# Side-chain changes in a minibinder against a cyanobacterial HTH protein

The target was an HTH cro/C1-type domain-containing protein from Cyanobacteriota.

Target sequence: MTLTFDQTKYSQLLMETLPQVIDSEREYERLLAVVEQLHFKSDRTPEEKKLYQLLVTLVELYETEHYPMPEAAPHEILQHIMASSGTRQADLIGILGSSGVVSEVVNGKRAISKSQAKVLADRFKVSPDLFL

Starting binder: MSDYERELIREALGIRFAVEDGELTIYDRDGDEIEVLSADEIDEDLLEDIRYILRVLRRAAKKSKESRKYVRLWRRLQFFFRVMEEALRRRRR

Modelled complex:
């Protein structure tokens, strides 16, 4: 029997959990504990899955603001893809431009253009947003 | 930090991957193949587990004197997450 989403059950979960935009470390820890409980729960109901998604969104908003992580630069992402796929700079000549352009792009001396990002994305089956 | 979380971080520290012919191969720290995932095996549950590990690494980076190690691992796993996320999207189109 396929479980169907029940708005009354979801409303009860919301009332019990009281999710909110997180503005304190104490509230962050409280909602993070609920996220962890739901993450490891067997046989989550559709309502619990929906609550989990909401809580992860709220927790991540707080984390992005208060615990920012230094993200990899686009050229570092390209280097990772090249290393993991065995792609050499020579393999990108003509696809991204001349050997000089490829070298500058791979080493971060030249920004990856939108057209170059699309070509790379199609080649490696990844999102072009990784390179921008 | 639980023993489960420690083990996930240990395994993720050694993760390398290759994408070839629609398959994702995962290698351990010694370079031995430990898992091959087809695009069919990438699902929402796997993405949830990786997203959980990313949260663990973020917390560890905040609280550890060795935050550089956790930031590097977070970056590798975040990239892996985005590759898998896109693979799932392409399958569902």
């Amino acid at each position: 029997m396929t479980l169907t989403f029940d708005q009354t059950k979801y409303s009860q979960l919301l009332m019990e959990t009281l999710p909110q935009v997180i503005d304190s470390e104490r509230e962050y820890e409280r909602l993070l504990a609920v996220v962890e409980q739901l993450h490891f729960k067997s046989d989550r109901t559709p309502e619990e899955k929906k609550l989990y998604q909401l809580l992860v969104t709220l927790v991540e908003l707080y984390e992005t603001e208060h615990y920012p992580m230094p993200e990899a630069a686009p050229h570092e992402i390209l280097q990772h893809i090249m290393a993991s796929s065995g792609t050499r700079q020579a393999d990108l000549i003509g696809i991204l431009g001349s050997s000089g352009v490829v070298s500058e792009v791979v080493n971060g001396k030249r920004a990856i253009s939108k057209s170059q990002a699309k070509v790379l994305a199609d080649r490696f089956k990844v999102s072009p947003d990784l390179f921008l | 930090m639980s023993d489960y979380e420690r083990e996930l971080i240990r395994e993720a520290l050694g993760i390398r991957f290759a994408v070839e012919d629609g398959e994702l191969t995962i290698y351990d720290r010694d370079g031995d193949e430990i898992e091959v995932l087809s695009a069919d095996e990438i699902d929402e549950d796997l993405l949830e587990d990786i997203r959980y590990i990313l949260r663990v690494l973020r917390r560890a980076a905040k609280k550890s004197k060795e935050s550089r190690k956790y930031v590097r691992l977070w970056r590798r796993l975040q990239f892996f997450f985005r590759v898998m996320e896109e693979a799932l999207r392409r399958r569902r189109r």

Nothing was measured in the laboratory: all structures and all effects on binding were computed.

## The binder's first strand and third helix

In round 1, the predicted verdict on F17Y was unchanged binding. Binder F17, on the first strand, only grazed target S84, and tyrosine did the same, its hydroxyl finding no partner. Elsewhere, binder F79 gained contact with target L130 and binder D49 lost its hydrogen bond to target H39. The starting design remained the parent.

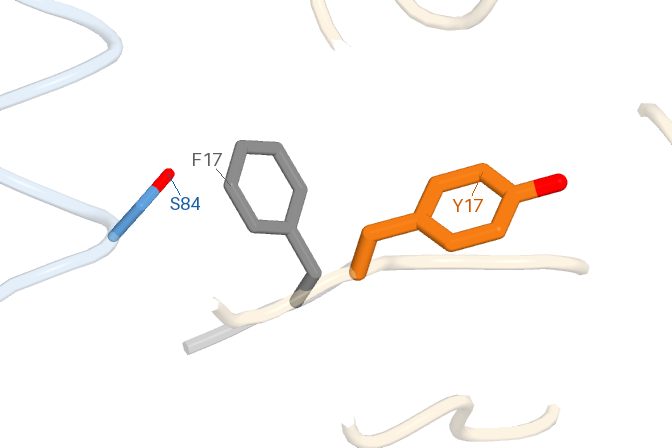
F17Y beside target S84, with the old side chain in gray, the new one in orange and the target in blue. The close-ups each come from a single predicted structure, whose polar contacts are dashed; only those that persist from model to model count as bonds in the text.

As for E86L in round 2, the modelled binder ended up binding about as well as before. Binder E86, on the third helix, had rested against target loop residues V126 and S127 without forming a salt bridge. Leucine kept S127 and exchanged V126 for L130, suggesting that the charge was dispensable and extra hydrophobic surface of little use. The change was not kept.

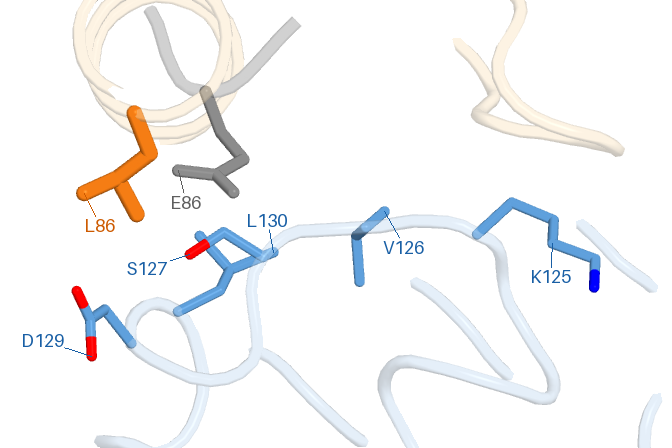
E86L with target V126, S127 and L130.

With E86S in round 3, recognition of the target was expected to continue unaltered. Serine retained the contact with target V126, touched L130 and hydrogen-bonded to the backbone of S127. A small polar residue thus appeared to serve as well as glutamate, and the parent was retained.

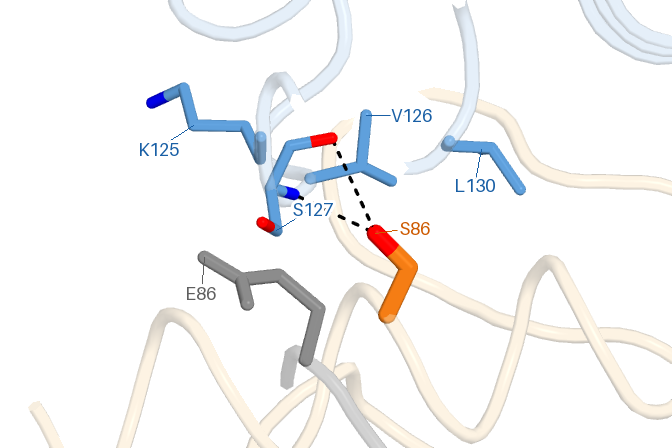
E86S with target V126, S127 and L130.

Predicted affinity following R75K in round 4 was maintained relative to the parent. Binder R75, also on the third helix, had hydrogen-bonded to the backbone of target P70 and E71 and leaned on A72. Lysine lay against P70 and A72 and formed a salt bridge with target E76, which may have offset the lost hydrogen bonds. It was not adopted.

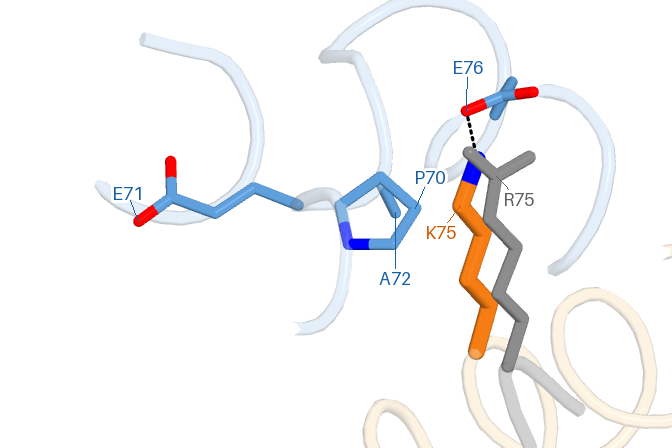
R75K with target P70, E71, A72 and E76.

## Charged positions on the binder's helices

Round 5 combined E48Q, R59F and R82G, which together were likely a large setback for binding. On the binder's second helix, E48 had formed a salt bridge with target R44 and touched target Y52, while R59 had lain against target L32 and paired with E36. Binder R82, on the third helix, had contacted target L130. The variant yielded no reliable model of the complex and was discarded. Losing the salt bridges or placing a flexible glycine in a helix could each have contributed, but the effects could not be separated.

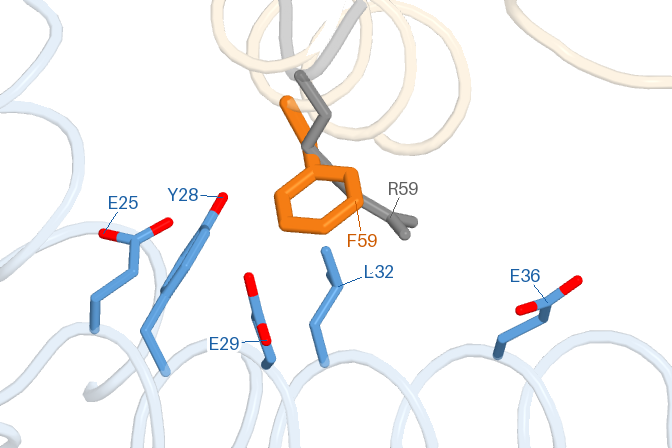
R59F, one of the combined changes, with target Y28, L32 and E36.

In round 6, what E86Y did to predicted binding was essentially nothing. Tyrosine met target V126 and S127, just as glutamate had. Position 86 therefore seemed tolerant of large as well as small neutral side chains, and the parent stayed as it was.

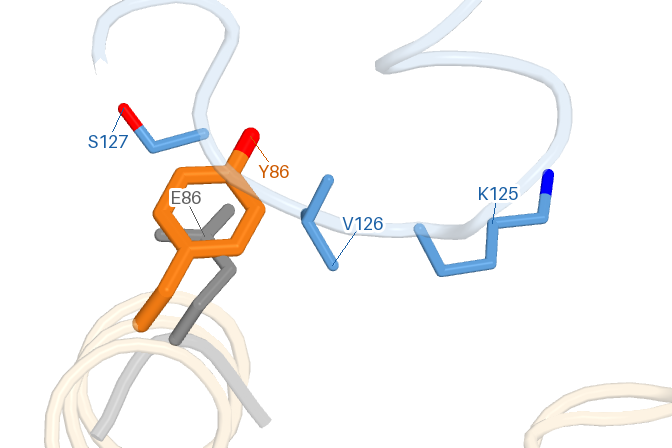
E86Y with target K125, V126 and S127.

The computed verdict on R59M in round 7 was greatly reduced binding. Binder R59 had laid its aliphatic stem on target L32 and its charged tip against E36. Methionine lost both contacts and touched target Y67 instead. A long nonpolar side chain was evidently insufficient, probably because it could offer neither charge nor hydrogen-bond donors to this acidic face. The change was rejected, and it showed that losing R59 could alone have accounted for round 5.

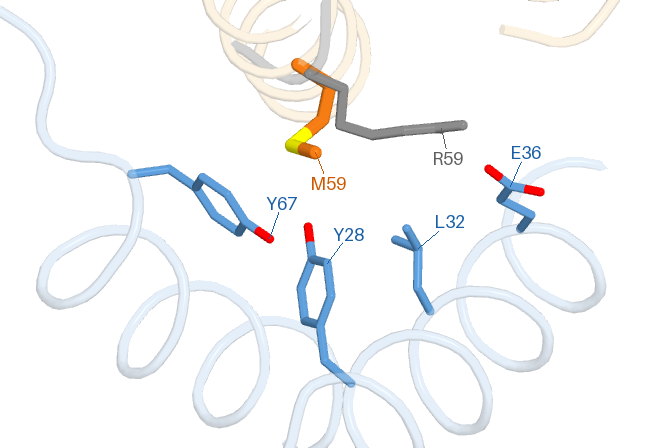
R59M with target L32, E36 and Y67.

As for R55N in round 8, the binder was predicted to end up binding worse. Binder R55, a turn from R59 on the second helix, had formed a salt bridge with target E60 and rested on E63. The shorter, neutral asparagine held only a hydrogen bond to E60, and binder R59 switched its salt bridge from target E36 to E63. These glutamates appeared to favor a long, positive partner, and R55 was retained.

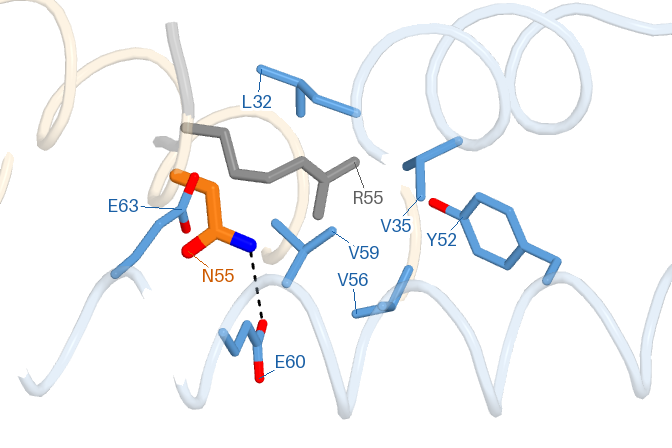
R55N with target V59, E60 and E63.

When E5V, F17Y and E86R were made together in round 9, recognition was expected to deteriorate sharply. Binder E5, on the first helix, had sat near the like charge of target E36, F17 had brushed target S84, and E86 had met target V126 and S127. No dependable bound arrangement emerged, so contacts could not explain the loss. F17Y had been neutral alone, which pointed to E5V, E86R or the combination. All were dropped.

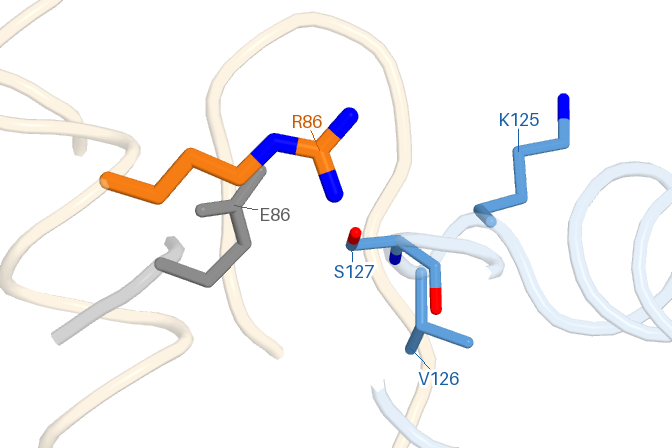
E86R, one of the combined changes, with target K125, V126 and S127.

## The target's loop from Y67 to A72 and its neighbors

Computed affinity following R75F in round 10 decreased steeply relative to the parent. Binder R75 had donated hydrogen bonds to the backbone of target P70 and E71, and with phenylalanine the complex could not be modelled with confidence. Since lysine had been tolerated, the site probably needed a flexible, positive side chain able to engage either the loop backbone or target E76. A rigid nonpolar ring could do neither, and the change was discarded.

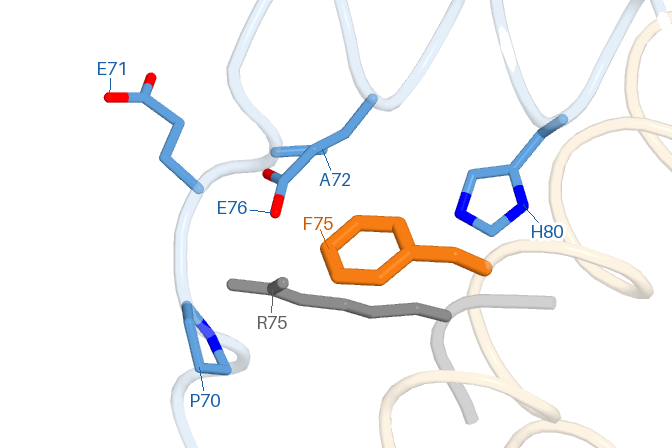
R75F with target P70, E71, A72 and E76.

In round 11, E66Y was likely an improvement in binding. Binder E66, in the loop between the second and third helices, had made no lasting contact with the target. Tyrosine lay across target P68, M69 and P70 and hydrogen-bonded to the backbone of P68. Aromatic rings pair well with proline and methionine, which plausibly explained the gain. Nearby, binder R59 gained contact with target Y67 and binder K62 bonded to the backbone of target H66, although binder V71 left target M69. This variant became the parent.

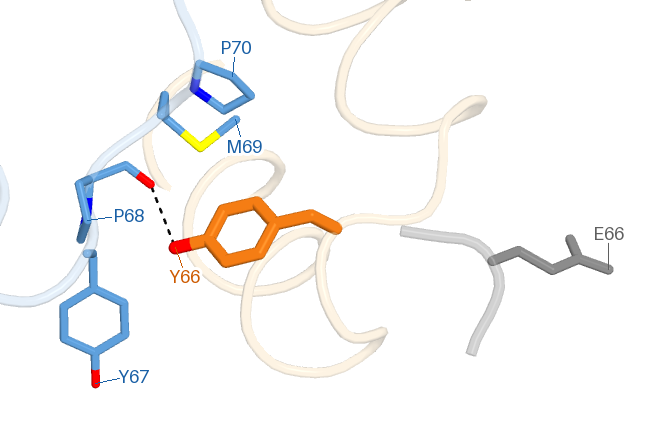
E66Y with target P68, M69 and P70, the old binder laid onto the new pose.

In round 12, the joint effect of L57I, F79I and E86A on predicted binding was to improve it. Binder position 57, on the second helix, had no persistent target contact before or after. On the third helix, F79 had touched target I77, H80 and I81, and the smaller isoleucine exchanged I81 for A72. Alanine at 86 met target L130 in place of V126 and S127. Binder R59 also gained a hydrogen bond to target Y28. Smaller side chains may have let the third helix settle more closely, but no single change could be credited. All were carried into the new parent.

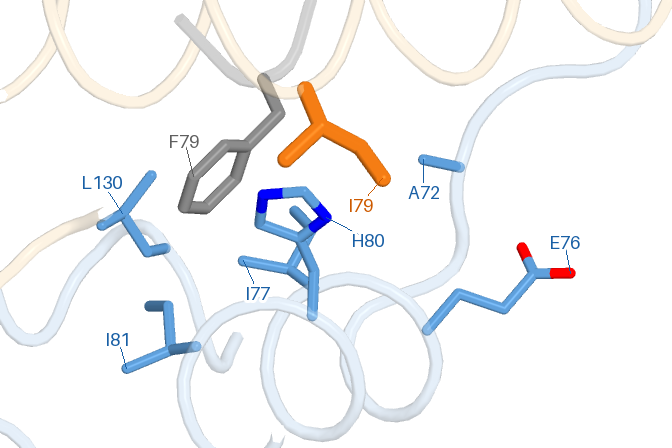
F79I, one of the combined changes, with target A72, I77, H80 and I81.

The predicted verdict on Q78A in round 13 was unchanged binding. Binder Q78, on the third helix, had hydrogen-bonded to target E71 and the backbone of A72, whereas alanine made no stable contact. Those bonds may have been worth little more than bonds to water, or binder R75 may have compensated by moving against A72. Q78 was retained.

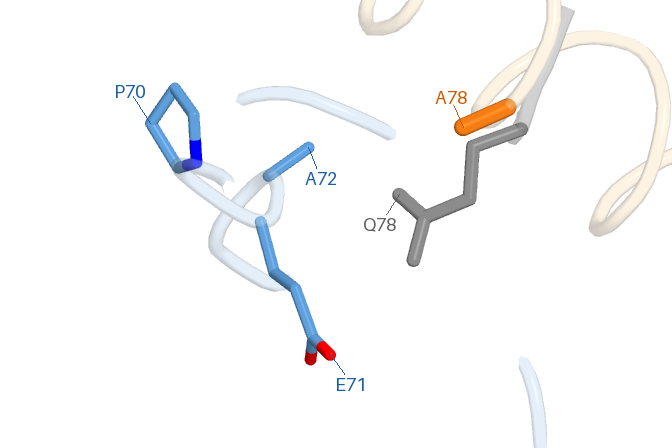
Q78A with target P70, E71 and A72.

## The target's helical face around H39

As for F17M, Y52Q and R59M, combined in round 14, the modelled binder ended up binding worse. In this parent, binder F17 lay against target H80, a contact that methionine lost. Binder Y52, on the second helix, had covered target E36, H39 and F40, but glutamine reached only H39. Methionine at 59 touched target L32 and E36 while giving up Y67 and the hydrogen bond to Y28. The salt bridge from binder E48 to target R44 also disappeared. The result agreed in direction with R59M alone, so the cost of removing either aromatic ring remained unknown. None was kept.

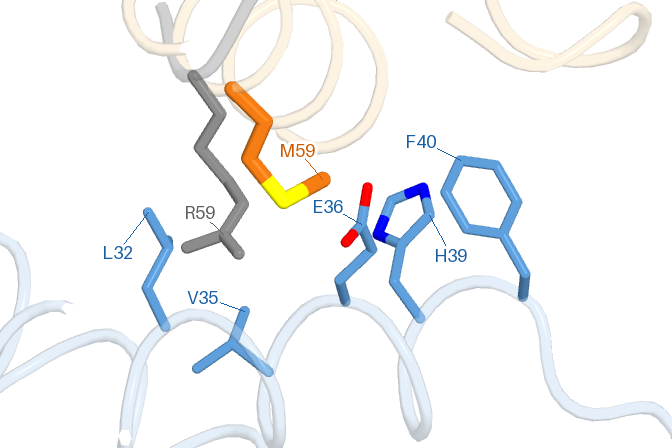
R59M, one of the combined changes, with target L32, E36 and H39, the old binder laid onto the new pose.

## The target's C-terminal segment

With R89A in round 15, recognition was expected to continue unaltered. Binder R89, near the end of the third helix, had formed a salt bridge with target D129, and alanine left no regular contact. An ion pair at the rim of an interface often contributes little, which may have applied here. The parent was unchanged.

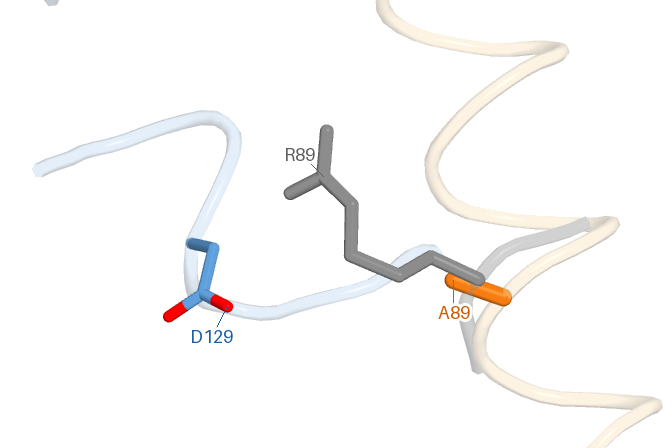
R89A with target D129.

Predicted affinity following R90E in round 16 increased relative to the parent. Binder R90, on the third helix, had hydrogen-bonded to the backbone of target V126. Glutamate instead rested on target S127 and hydrogen-bonded to it. A carboxylate is a good acceptor for a serine hydroxyl, but it also lay near the like charge of target D129, so the contacts explained the gain only in part. The change was kept.

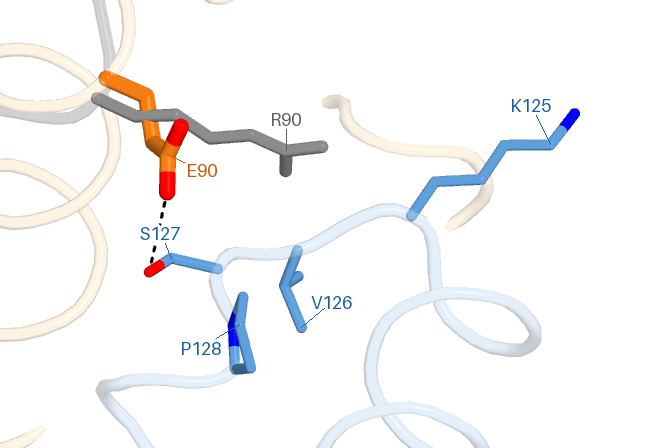
R90E with target V126, S127 and P128.

## What the predictions favored

The best design carried L57I, E66Y, F79I, E86A and R90E, and was predicted to bind far better than the starting binder, with a confidently modelled interface.

Final binder: MSDYERELIREALGIRFAVEDGELTIYDRDGDEIEVLSADEIDEDLLEDIRYILRVIRRAAKKSKYSRKYVRLWRRLQIFFRVMEAALRERRR

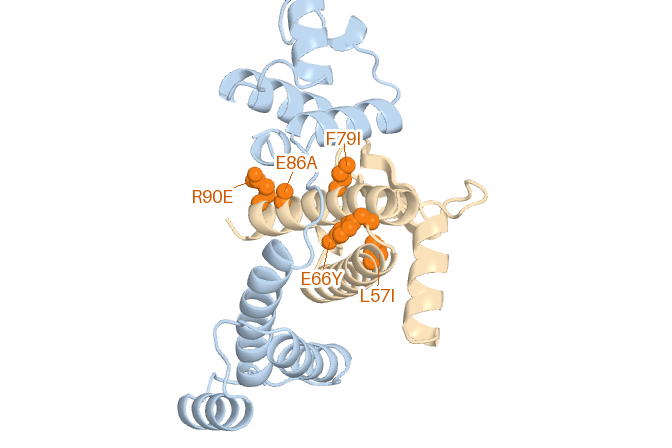
The whole final complex, with the target in pale blue, the binder in pale orange and the side chains that differ from the start as orange spheres.

The predictions favored long, positive side chains on the binder's second helix: R55 against target E60 and E63, and R59 against target L32 with a polar partner, initially E36 and later Y28. Binder E48 paired with target R44 and binder Y52 covered target H39 and F40, though neither was changed in isolation.

Along the target's loop from P68 to A72, they favored tyrosine at binder position 66 and arginine or lysine at 75. Toward the target's C-terminus, they favored glutamate at binder position 90, facing target S127. Binder I79 and A86 suited the nonpolar surface around target I77 and L130, but were supported only as a set with I57. Position 86 accepted varied neutral residues, and binder Q78 and R89 were individually dispensable.

The changes to avoid, according to the predictions, were a nonpolar residue at binder position 59, an aromatic ring at 75 and a short, neutral residue at 55.